# Mutating a nanobody against a Pseudomonas RICIN domain-containing protein

Target sequence: MNKSTDTPKPATTDQTPETLSSLAEIKTDIIVKIIPTAGLQFYLYAFESPSYQINITNNSNPPPRSLWTVHRQEDESGYYYIQSYPDSHLYMTYVESVNDVVLRAYSGNDYQKWLILTANGGEYYICTIAQARKYLSARLPLVDGTKIFTFSYAPDVYAQRFAVVVV

Starting nanobody: QVQLVETGGGLVQPGGSLRLSCTASGFTSNNFSSNWVRQAPGKGLEWLSSIWDLVDFTLYADSVKGRFTISRDNAKNTLYLQMNSLQPDDTAVYFCAKAKNGVGGPKYVYWGQGTQVTVSS

Modelled complex:
């Protein structure tokens, strides 16, 4: 019963071949900013060791870990790795026990695999494939330093929509 | 035409210093890391250091950390490797290379011709 009430309806119904393919057509790795659309002045960045926690900031002088390399796998699975641009060995990783997301070394397990699903006009959900679908989320109202975490589909409660802007 | 050209190699005594330069031309994008890699006689390629085009971030192999310093001059499209405290084990052909991030490691796309560094008494 734990997962039955959190079915992520828009993620399953919004995923069409045409809309999904906007990022899927890129054969080469792309470098992006990831921006919560609830606050376009913000962008995702990661802390250094030891936490490797992922937060948002609006700092006009971006920290080094504020760009991401997005790798679509060539197989039919349709999942992505989201890699720290300057830390090519570090990947966005779901921590199931606490519904957290951090950077960790490459393992290739399902906790490092993400679906990037179209929402509305240029917006995306970024969610796990391991276990039940959990969405990258930020608590509202957005402020500098707001932590990114994962949660069930709840875009009316949390900021769960992101722009993925090619640099 | 994309080109990488290394200069600054030569013969140096143990404990000495050299600065290598790598001049890049013909690049239309800035989504690479810039790297120094060497190949000692009869051995494979050894990664030494990286600097990323889009951020101010550097990494070093443990074998050269503290002795070698990577830097760049974007106005001159030139990458540098300052090598201090050179030892005979540092004898190699030194390459600059441009890489893209790949899953499981860098993918080296462009290579220079290399410059010989010889450390001997």
């Amino acid at each position: 019963m734990n997962k039955s009430t959190d079915t992520p309806k828009p993620a399953t119904t919004d995923q069409t071949p045409e809309t999904l393919s906007s990022l899927a057509e890129i054969k080469t790795d792309i470098i992006v900013k990831i921006i919560p659309t609830a606050g376009l002045q913000f962008y995702l960045y990661a802390f250094e060791s030891p936490s490797y926690q992922i937060n948002i900031t609006n700092n006009s002088n971006p920290p080094p870990r504020s760009l991401w390399t997005v790798h679509r796998q060539e197989d039919e699975s349709g999942y992505y790795y989201i890699q720290s641009y300057p830390d090519s060995h570090l990947y966005m990783t779901y921590v199931e026990s606490v519904n957290d997301v951090v950077l960790r070394a490459y393992s290739g397990n399902d906790y490092q695999k993400w679906l990037i699903l179209t929402a509305n006009g240029g917006e995306y959900y970024i969610c796990t494939i391991a276990q039940a679908r959990k969405y990258l989320s930020a608590r509202l109202p957005l402020v500098d330093g707001t932590k990114i975490f994962t949660f069930s589909y709840a875009p009316d409660v949390y900021a769960q929509r992101f722009a993925v802007v090619v640099v | 035409q994309v080109q990488l050209v290394e200069t600054g190699g030569g013969l140096v005594q143990p404990g000495g210093s050299l600065r290598l330069s790598c001049t890049a031309s013909g690049f239309t994008s800035n989504n690479f890391s810039s790297n120094w890699v060497r190949q000692a006689p009869g051995k494979g390629l050894e990664w030494l250091s990286s600097i990323w085009d889009l951020v101010d971030f550097t990494l070093y192999a443990d074998s050269v950390k503290g002795r070698f310093t990577i830097s760049r001059d974007n106005a001159k499209n030139t990458l540098y490797l300052q090598m201090n405290s050179l030892q005979p084990d540092d004898t190699a052909v030194y390459f600059c290379a441009k890489a893209k991030n790949g899953v499981g490691g860098p993918k080296y796309v462009y290579w220079g011709q290399g410059t010989q560094v010889t450390v001997s008494s």

The site on the target, a RICIN domain-containing protein from Pseudomonas, centered on the loop carrying Y85 and P86. The binder's CDR2 covered these residues and a hydrophobic patch formed by target I31, P64 and L67. Its CDR3 lay against target strand residues, including T69, H71, Q83 and Y91.

All structures and outcomes here came from a structural model and are plausible predictions, untested by experiment. Each chain is numbered sequentially, without an antibody numbering scheme, and all mutations were in the binder.

## CDR2 and CDR3 around the target's Y85 loop

Candidate 1 changed W to M at position 52 in CDR2 and G to L at position 102 in CDR3, and was less likely to bind, by the model. W52 had rested against target Y85 and P86 and hydrogen-bonded to the Y85 backbone, while the G102 backbone bonded to target Q83. The candidate could not be placed reliably. Methionine lacks tryptophan's broad ring and NH donor, which may have mattered.

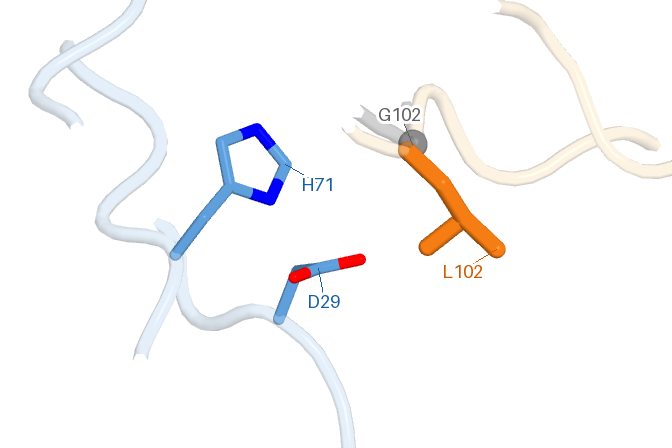
G to L at position 102 is shown near target D29 and H71, with the old residue in gray, the new side chain in orange and target residues in blue. These views use one predicted model apiece and draw its polar contacts as dashes; some don't hold up in repeat predictions, and the text doesn't count them.

Candidate 2, D to M at position 53 in CDR2 with N to Y at position 101 in CDR3, gave a predicted loss. D53 had only grazed target Y85, but N101 had hydrogen-bonded to target T69 and the Y85 backbone. The new arrangement was uncertain, though tyrosine may have been too large for that polar niche.

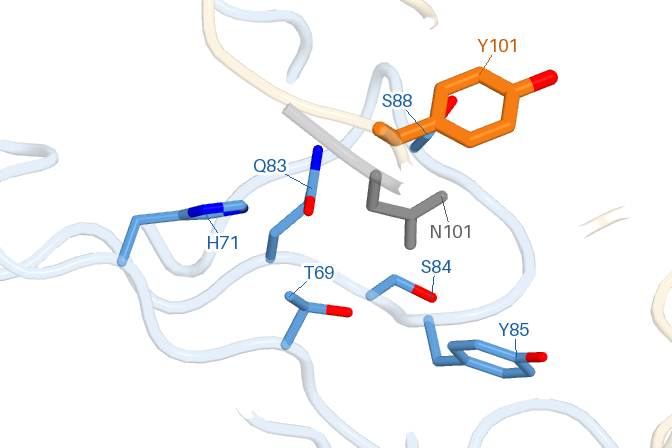
N to Y at position 101 is overlaid on the earlier pose, near target T69, Q83, Y85 and S88.

Candidate 3 combined W to Y at position 52 with L to W at position 54 and was predicted to destabilize the complex. L54 had fitted against target I31, L67 and Y85, next to the W52 contact. No dependable pose emerged. Tryptophan could have crowded this patch, or tyrosine could have missed the hydrogen bond made by W52.

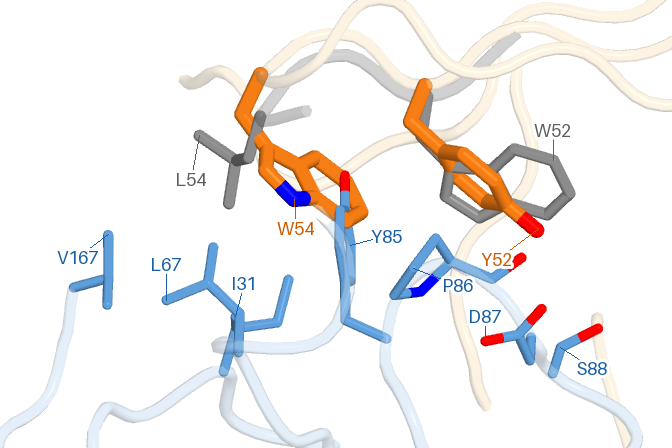
L to W at position 54 and W to Y at position 52 are laid onto the earlier pose, beside target I31, L67, Y85 and P86.

In candidate 4, V to Y at position 55 and G to T at position 102 made binding less likely, by the model. V55 had nestled among target P64, L67, Y85 and P86. That space may suit a compact side chain better than a phenol ring, although the new contacts could not be established.

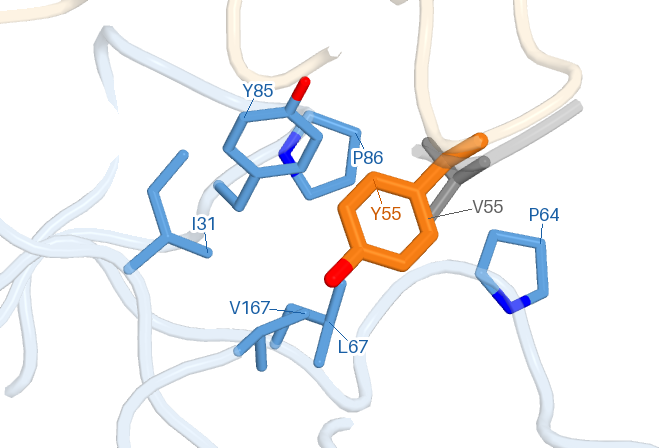
V to Y at position 55 is superimposed on the earlier pose, among target P64, L67, Y85 and P86.

Candidate 5 carried N to L at position 31 in CDR1, plus N to Q at position 101, G to L at position 102 and G to R at position 105 in CDR3. The result was a predicted loss. N31 had brushed target I31 and Y85, and G105 had no regular partner. Lengthening the amide at 101 may have disturbed its hydrogen bonds, but the pose was too doubtful to tell.

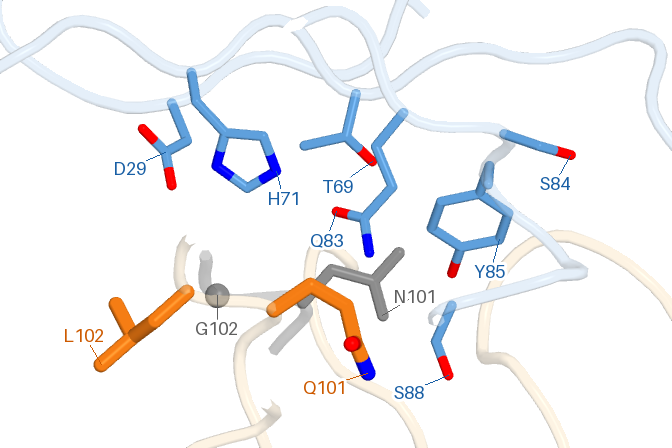
N to Q at position 101 and G to L at position 102 appear near target T69, H71, Q83 and Y85.

Candidate 6 paired F to Y at position 57 in CDR2 with N to K at position 101 and was predicted to destabilize the complex. F57 had lain against target P86 and D87. The model found no convincing placement, and a long, charged lysine may have been a poor substitute for the short amide. The starting nanobody remained the running best.

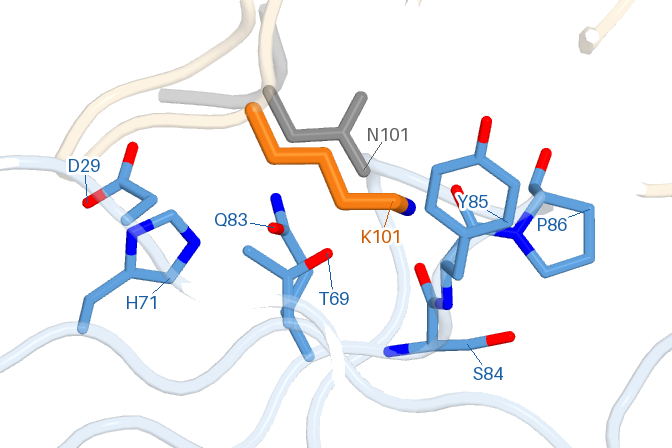
N to K at position 101 is overlaid on the earlier pose, near target D29, T69, Q83 and Y85.

## CDR1 and CDR2 beside target I31

Candidate 7 changed N to L at position 31 and D to P at position 53, and was more likely to bind, by the model. Where asparagine had made glancing contact, L31 packed against target D29 and I31. The binder's N30 backbone also gained a hydrogen bond to target Y85, which P53 only grazed, as aspartate had. Leucine probably offered a better nonpolar fit, and proline may have stiffened CDR2, but their contributions were not separated. Both entered the running best.

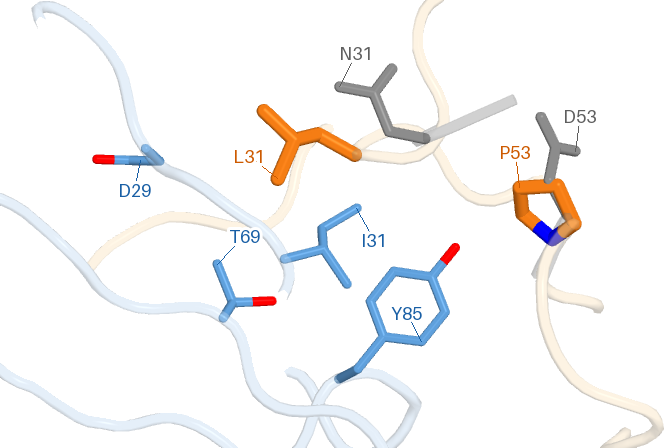
N to L at position 31 and D to P at position 53 are shown with target D29, I31, T69 and Y85.

Candidate 8, L to N at position 54 with L to A at position 59, gave a large predicted loss. L54 had covered target I31, L67 and Y85, whereas L59 had scarcely reached target P86. The new pose was unreliable, but placing a polar amide on the hydrophobic patch seemed the likelier cause.

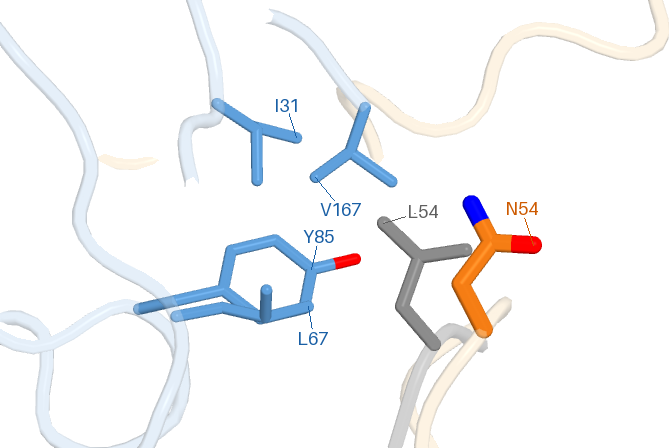
L to N at position 54 is shown with target I31, L67, Y85 and V167.

## CDR3 along the target's strands

Candidate 9 carried K to R at position 100, N to H at position 101, G to L at position 102 and G to R at position 105. Together they were predicted to stabilize the complex. K100 had lacked a steady partner, while R100 formed a salt bridge with target D29, a pairing suited to arginine's flat, charged tip. H101 exchanged asparagine's hydrogen bonds to target T69 and Y85 for one to S88 and one from its own backbone to Q83.

L102 lightly touched target H71, Q83 and Y91, where the glycine backbone had most recently bonded to Y91. R105 lost glycine's faint contact with target S88 and Y91. The salt bridge and rearranged hydrogen bonds were plausible sources of the gain, and all four mutations were carried forward.

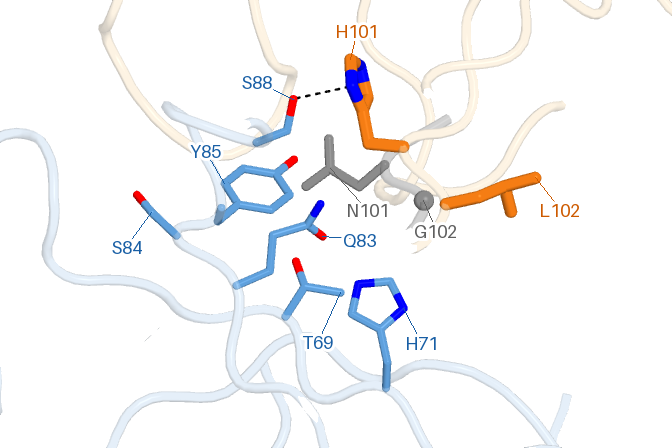
N to H at position 101 and G to L at position 102 appear with target T69, H71, Q83 and S88.

## The three loops around target Y85 and Y91

With N to M at position 30 and P to I at position 53, candidate 10 was far less likely to bind, by the model. N30 had bonded to target Y85 through its backbone, and P53 had skimmed the same residue. No trustworthy pose remained. Since neither old side chain had packed much against the target, a change in loop shape was one possible explanation.

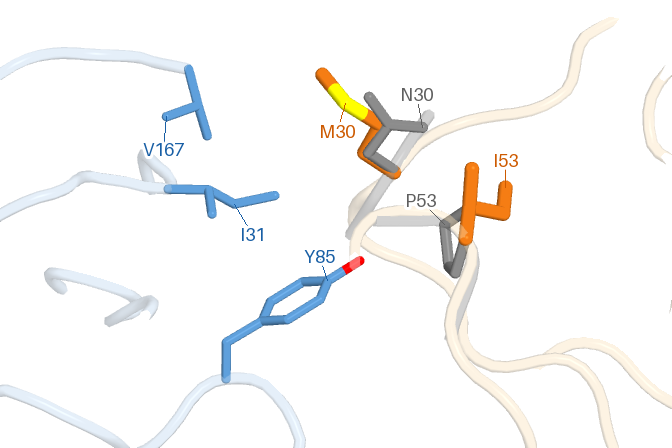
N to M at position 30 and P to I at position 53 are laid onto the earlier pose, near target I31, Y85 and V167.

Candidate 11 joined N to V at position 30 with F to W at position 57, for a large predicted loss. F57 had by then been packing against target P64, R65, P86 and D87. Tryptophan may have overfilled that space, or branched valine may have shifted the CDR1 backbone. The model did not settle on an arrangement.

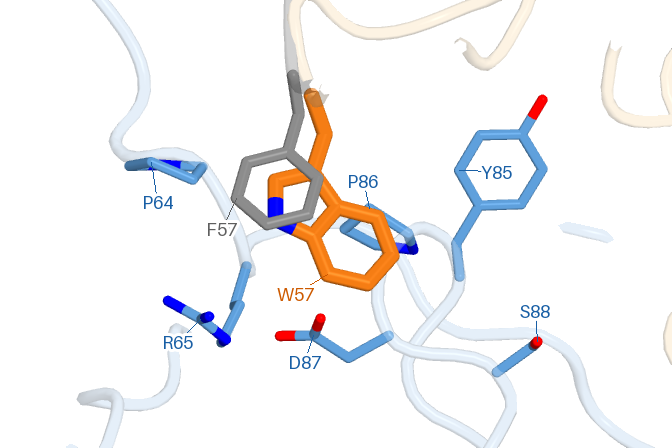
F to W at position 57 is overlaid on the earlier pose, beside target P64, R65, P86 and D87.

Candidate 12 changed W to M at position 52, P to V at position 53, R to P at position 100 and G to P at position 104. It was predicted to destabilize the complex greatly. Its contacts could not be read with confidence, but it removed the side chains that had bonded to target Y85 and D29. Two new prolines could also have distorted CDR3, where the G104 backbone had bonded to target Y91.

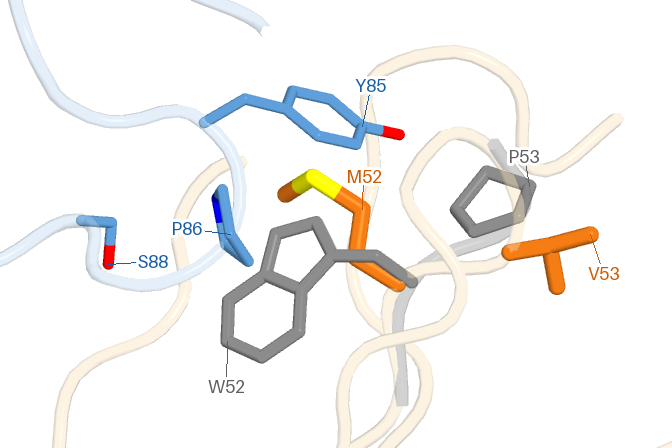
W to M at position 52 and P to V at position 53 are superimposed on the earlier pose, with target Y85, P86 and S88.

Candidate 13 combined P to F at position 53, H to S at position 101, L to V at position 102 and G to W at position 104. Binding became much less likely, by the model, and the placement was uncertain. Serine may have been too small to replace histidine against target S88, and tryptophan too bulky where glycine had approached target Y91. Candidate 9 stayed the running best.

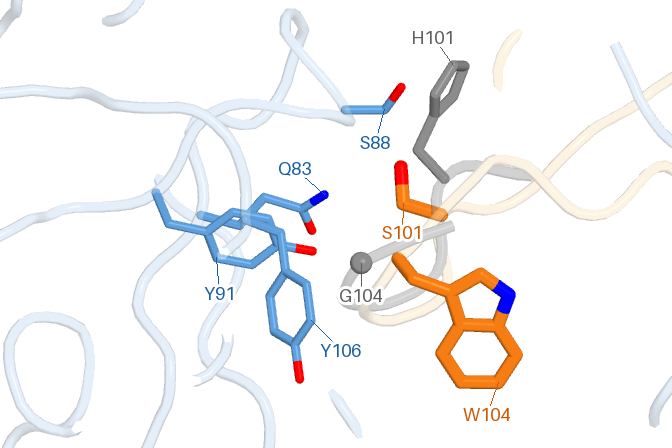
H to S at position 101 and G to W at position 104 appear with target Q83, S88, Y91 and Y106.

## The flanks of CDR1 and CDR3

Candidate 14, T to I at position 28 in CDR1 with P to V at position 106 in CDR3, gave a large predicted gain. Neither position touched the target consistently before or after, so the contacts did not explain the result. An effect on loop conformation was possible. This candidate became the running best.

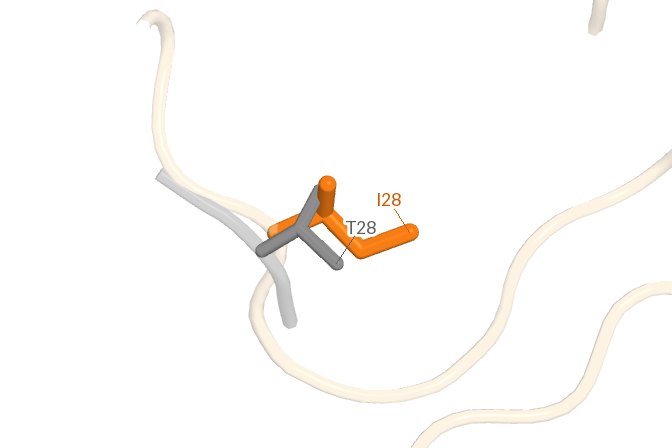
T to I at position 28 is shown, with no target residue near enough to draw.

## Contacts near target D29, D87 and S88

Candidate 15 changed F to Y at position 57 and R to S at position 100, and was predicted to destabilize the complex. Y57 added hydrogen bonds to target R65 and D87 but lost the packing against P64, while S100 gave up the salt bridge to target D29. The new bonds apparently did not make up for what was lost, and neither mutation was kept.

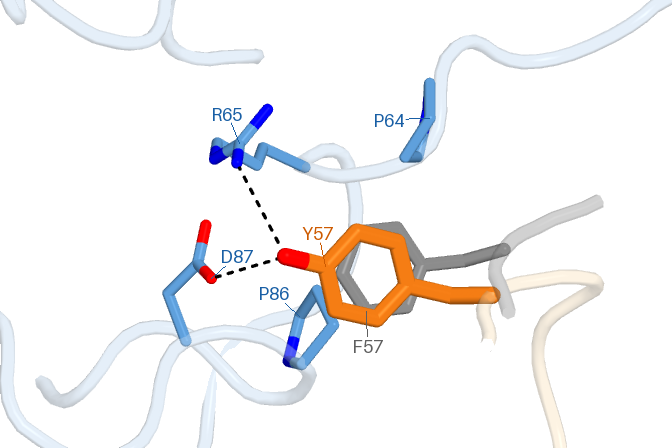
F to Y at position 57 is shown with target P64, R65, P86 and D87.

In candidate 16, L to I at position 31 and H to T at position 101 brought a predicted loss. The new isoleucine still met target D29 but traded target I31 for the more polar T69. T101 packed against target Q83 and S88 and hydrogen-bonded to S88, without the earlier backbone bond to Q83. Those losses may have outweighed added contacts elsewhere, between binder W52 and target D87 and between the binder's L54 backbone and target Y85.

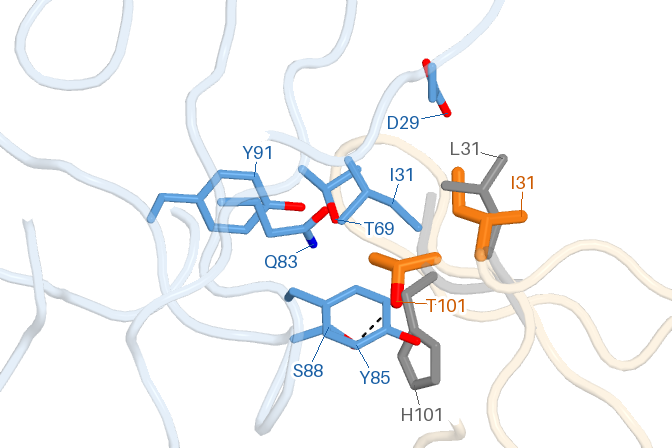
H to T at position 101 and L to I at position 31 appear with target D29, I31, T69, Q83 and S88.

Candidate 17 paired F to V at position 32 in CDR1 with H to Q at position 101 and was far less likely to bind, by the model. Q101 stayed against target S88 but lost the backbone bond to Q83. Position 32 had no lasting target contact in either form, although phenylalanine may have supported the binder's loops from within.

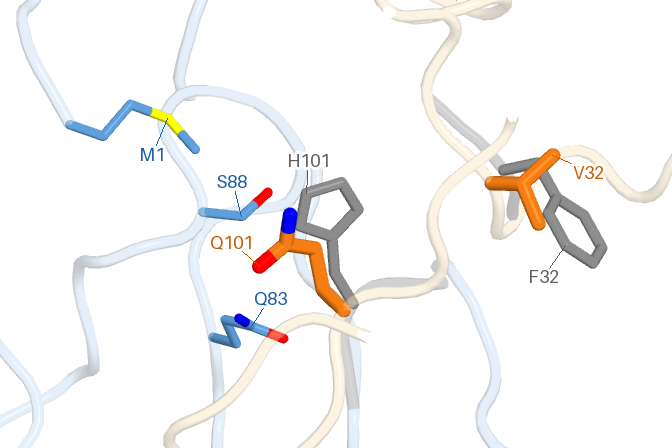
H to Q at position 101 and F to V at position 32 are shown near target M1, Q83 and S88, with the old binder laid onto the new pose.

## The whole interface

Candidate 14 was the best overall, with a confidently modelled interface and a large predicted gain over the start. It carried the mutations of candidates 7, 9 and 14.

Final nanobody: QVQLVETGGGLVQPGGSLRLSCTASGFISNLFSSNWVRQAPGKGLEWLSSIWPLVDFTLYADSVKGRFTISRDNAKNTLYLQMNSLQPDDTAVYFCAKARHLVGRVKYVYWGQGTQVTVSS

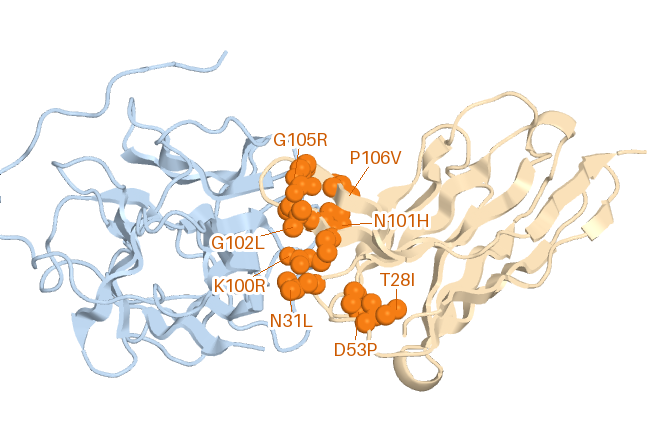
The final complex is shown with the target in pale blue, the binder in pale orange and the side chains that differ from the start as orange spheres.

The predictions favored a hydrophobic CDR2 around target Y85 and P86: tryptophan at 52 for packing and a hydrogen bond, aliphatic residues at 54 and 55, and phenylalanine at 57. In CDR1 they favored leucine at 31 against target I31, with the N30 backbone bonded to target Y85.

In CDR3, the preferred pattern was arginine at 100 opposite target D29, histidine at 101 beside target Q83 and S88, and valine at 103 against target H71, Y81 and Y106. The backbones of binder L102 and G104 both bonded to target Y91 in the final model. Binder I28, P53 and V106 accompanied predicted gains despite little or no contact.

The predictions argued against extra bulk at 54, 55, 57 or 104, a polar residue at 54, and replacing N30, F32, W52, R100 or H101. Because every candidate carried several mutations, these preferences remained inferences from combinations.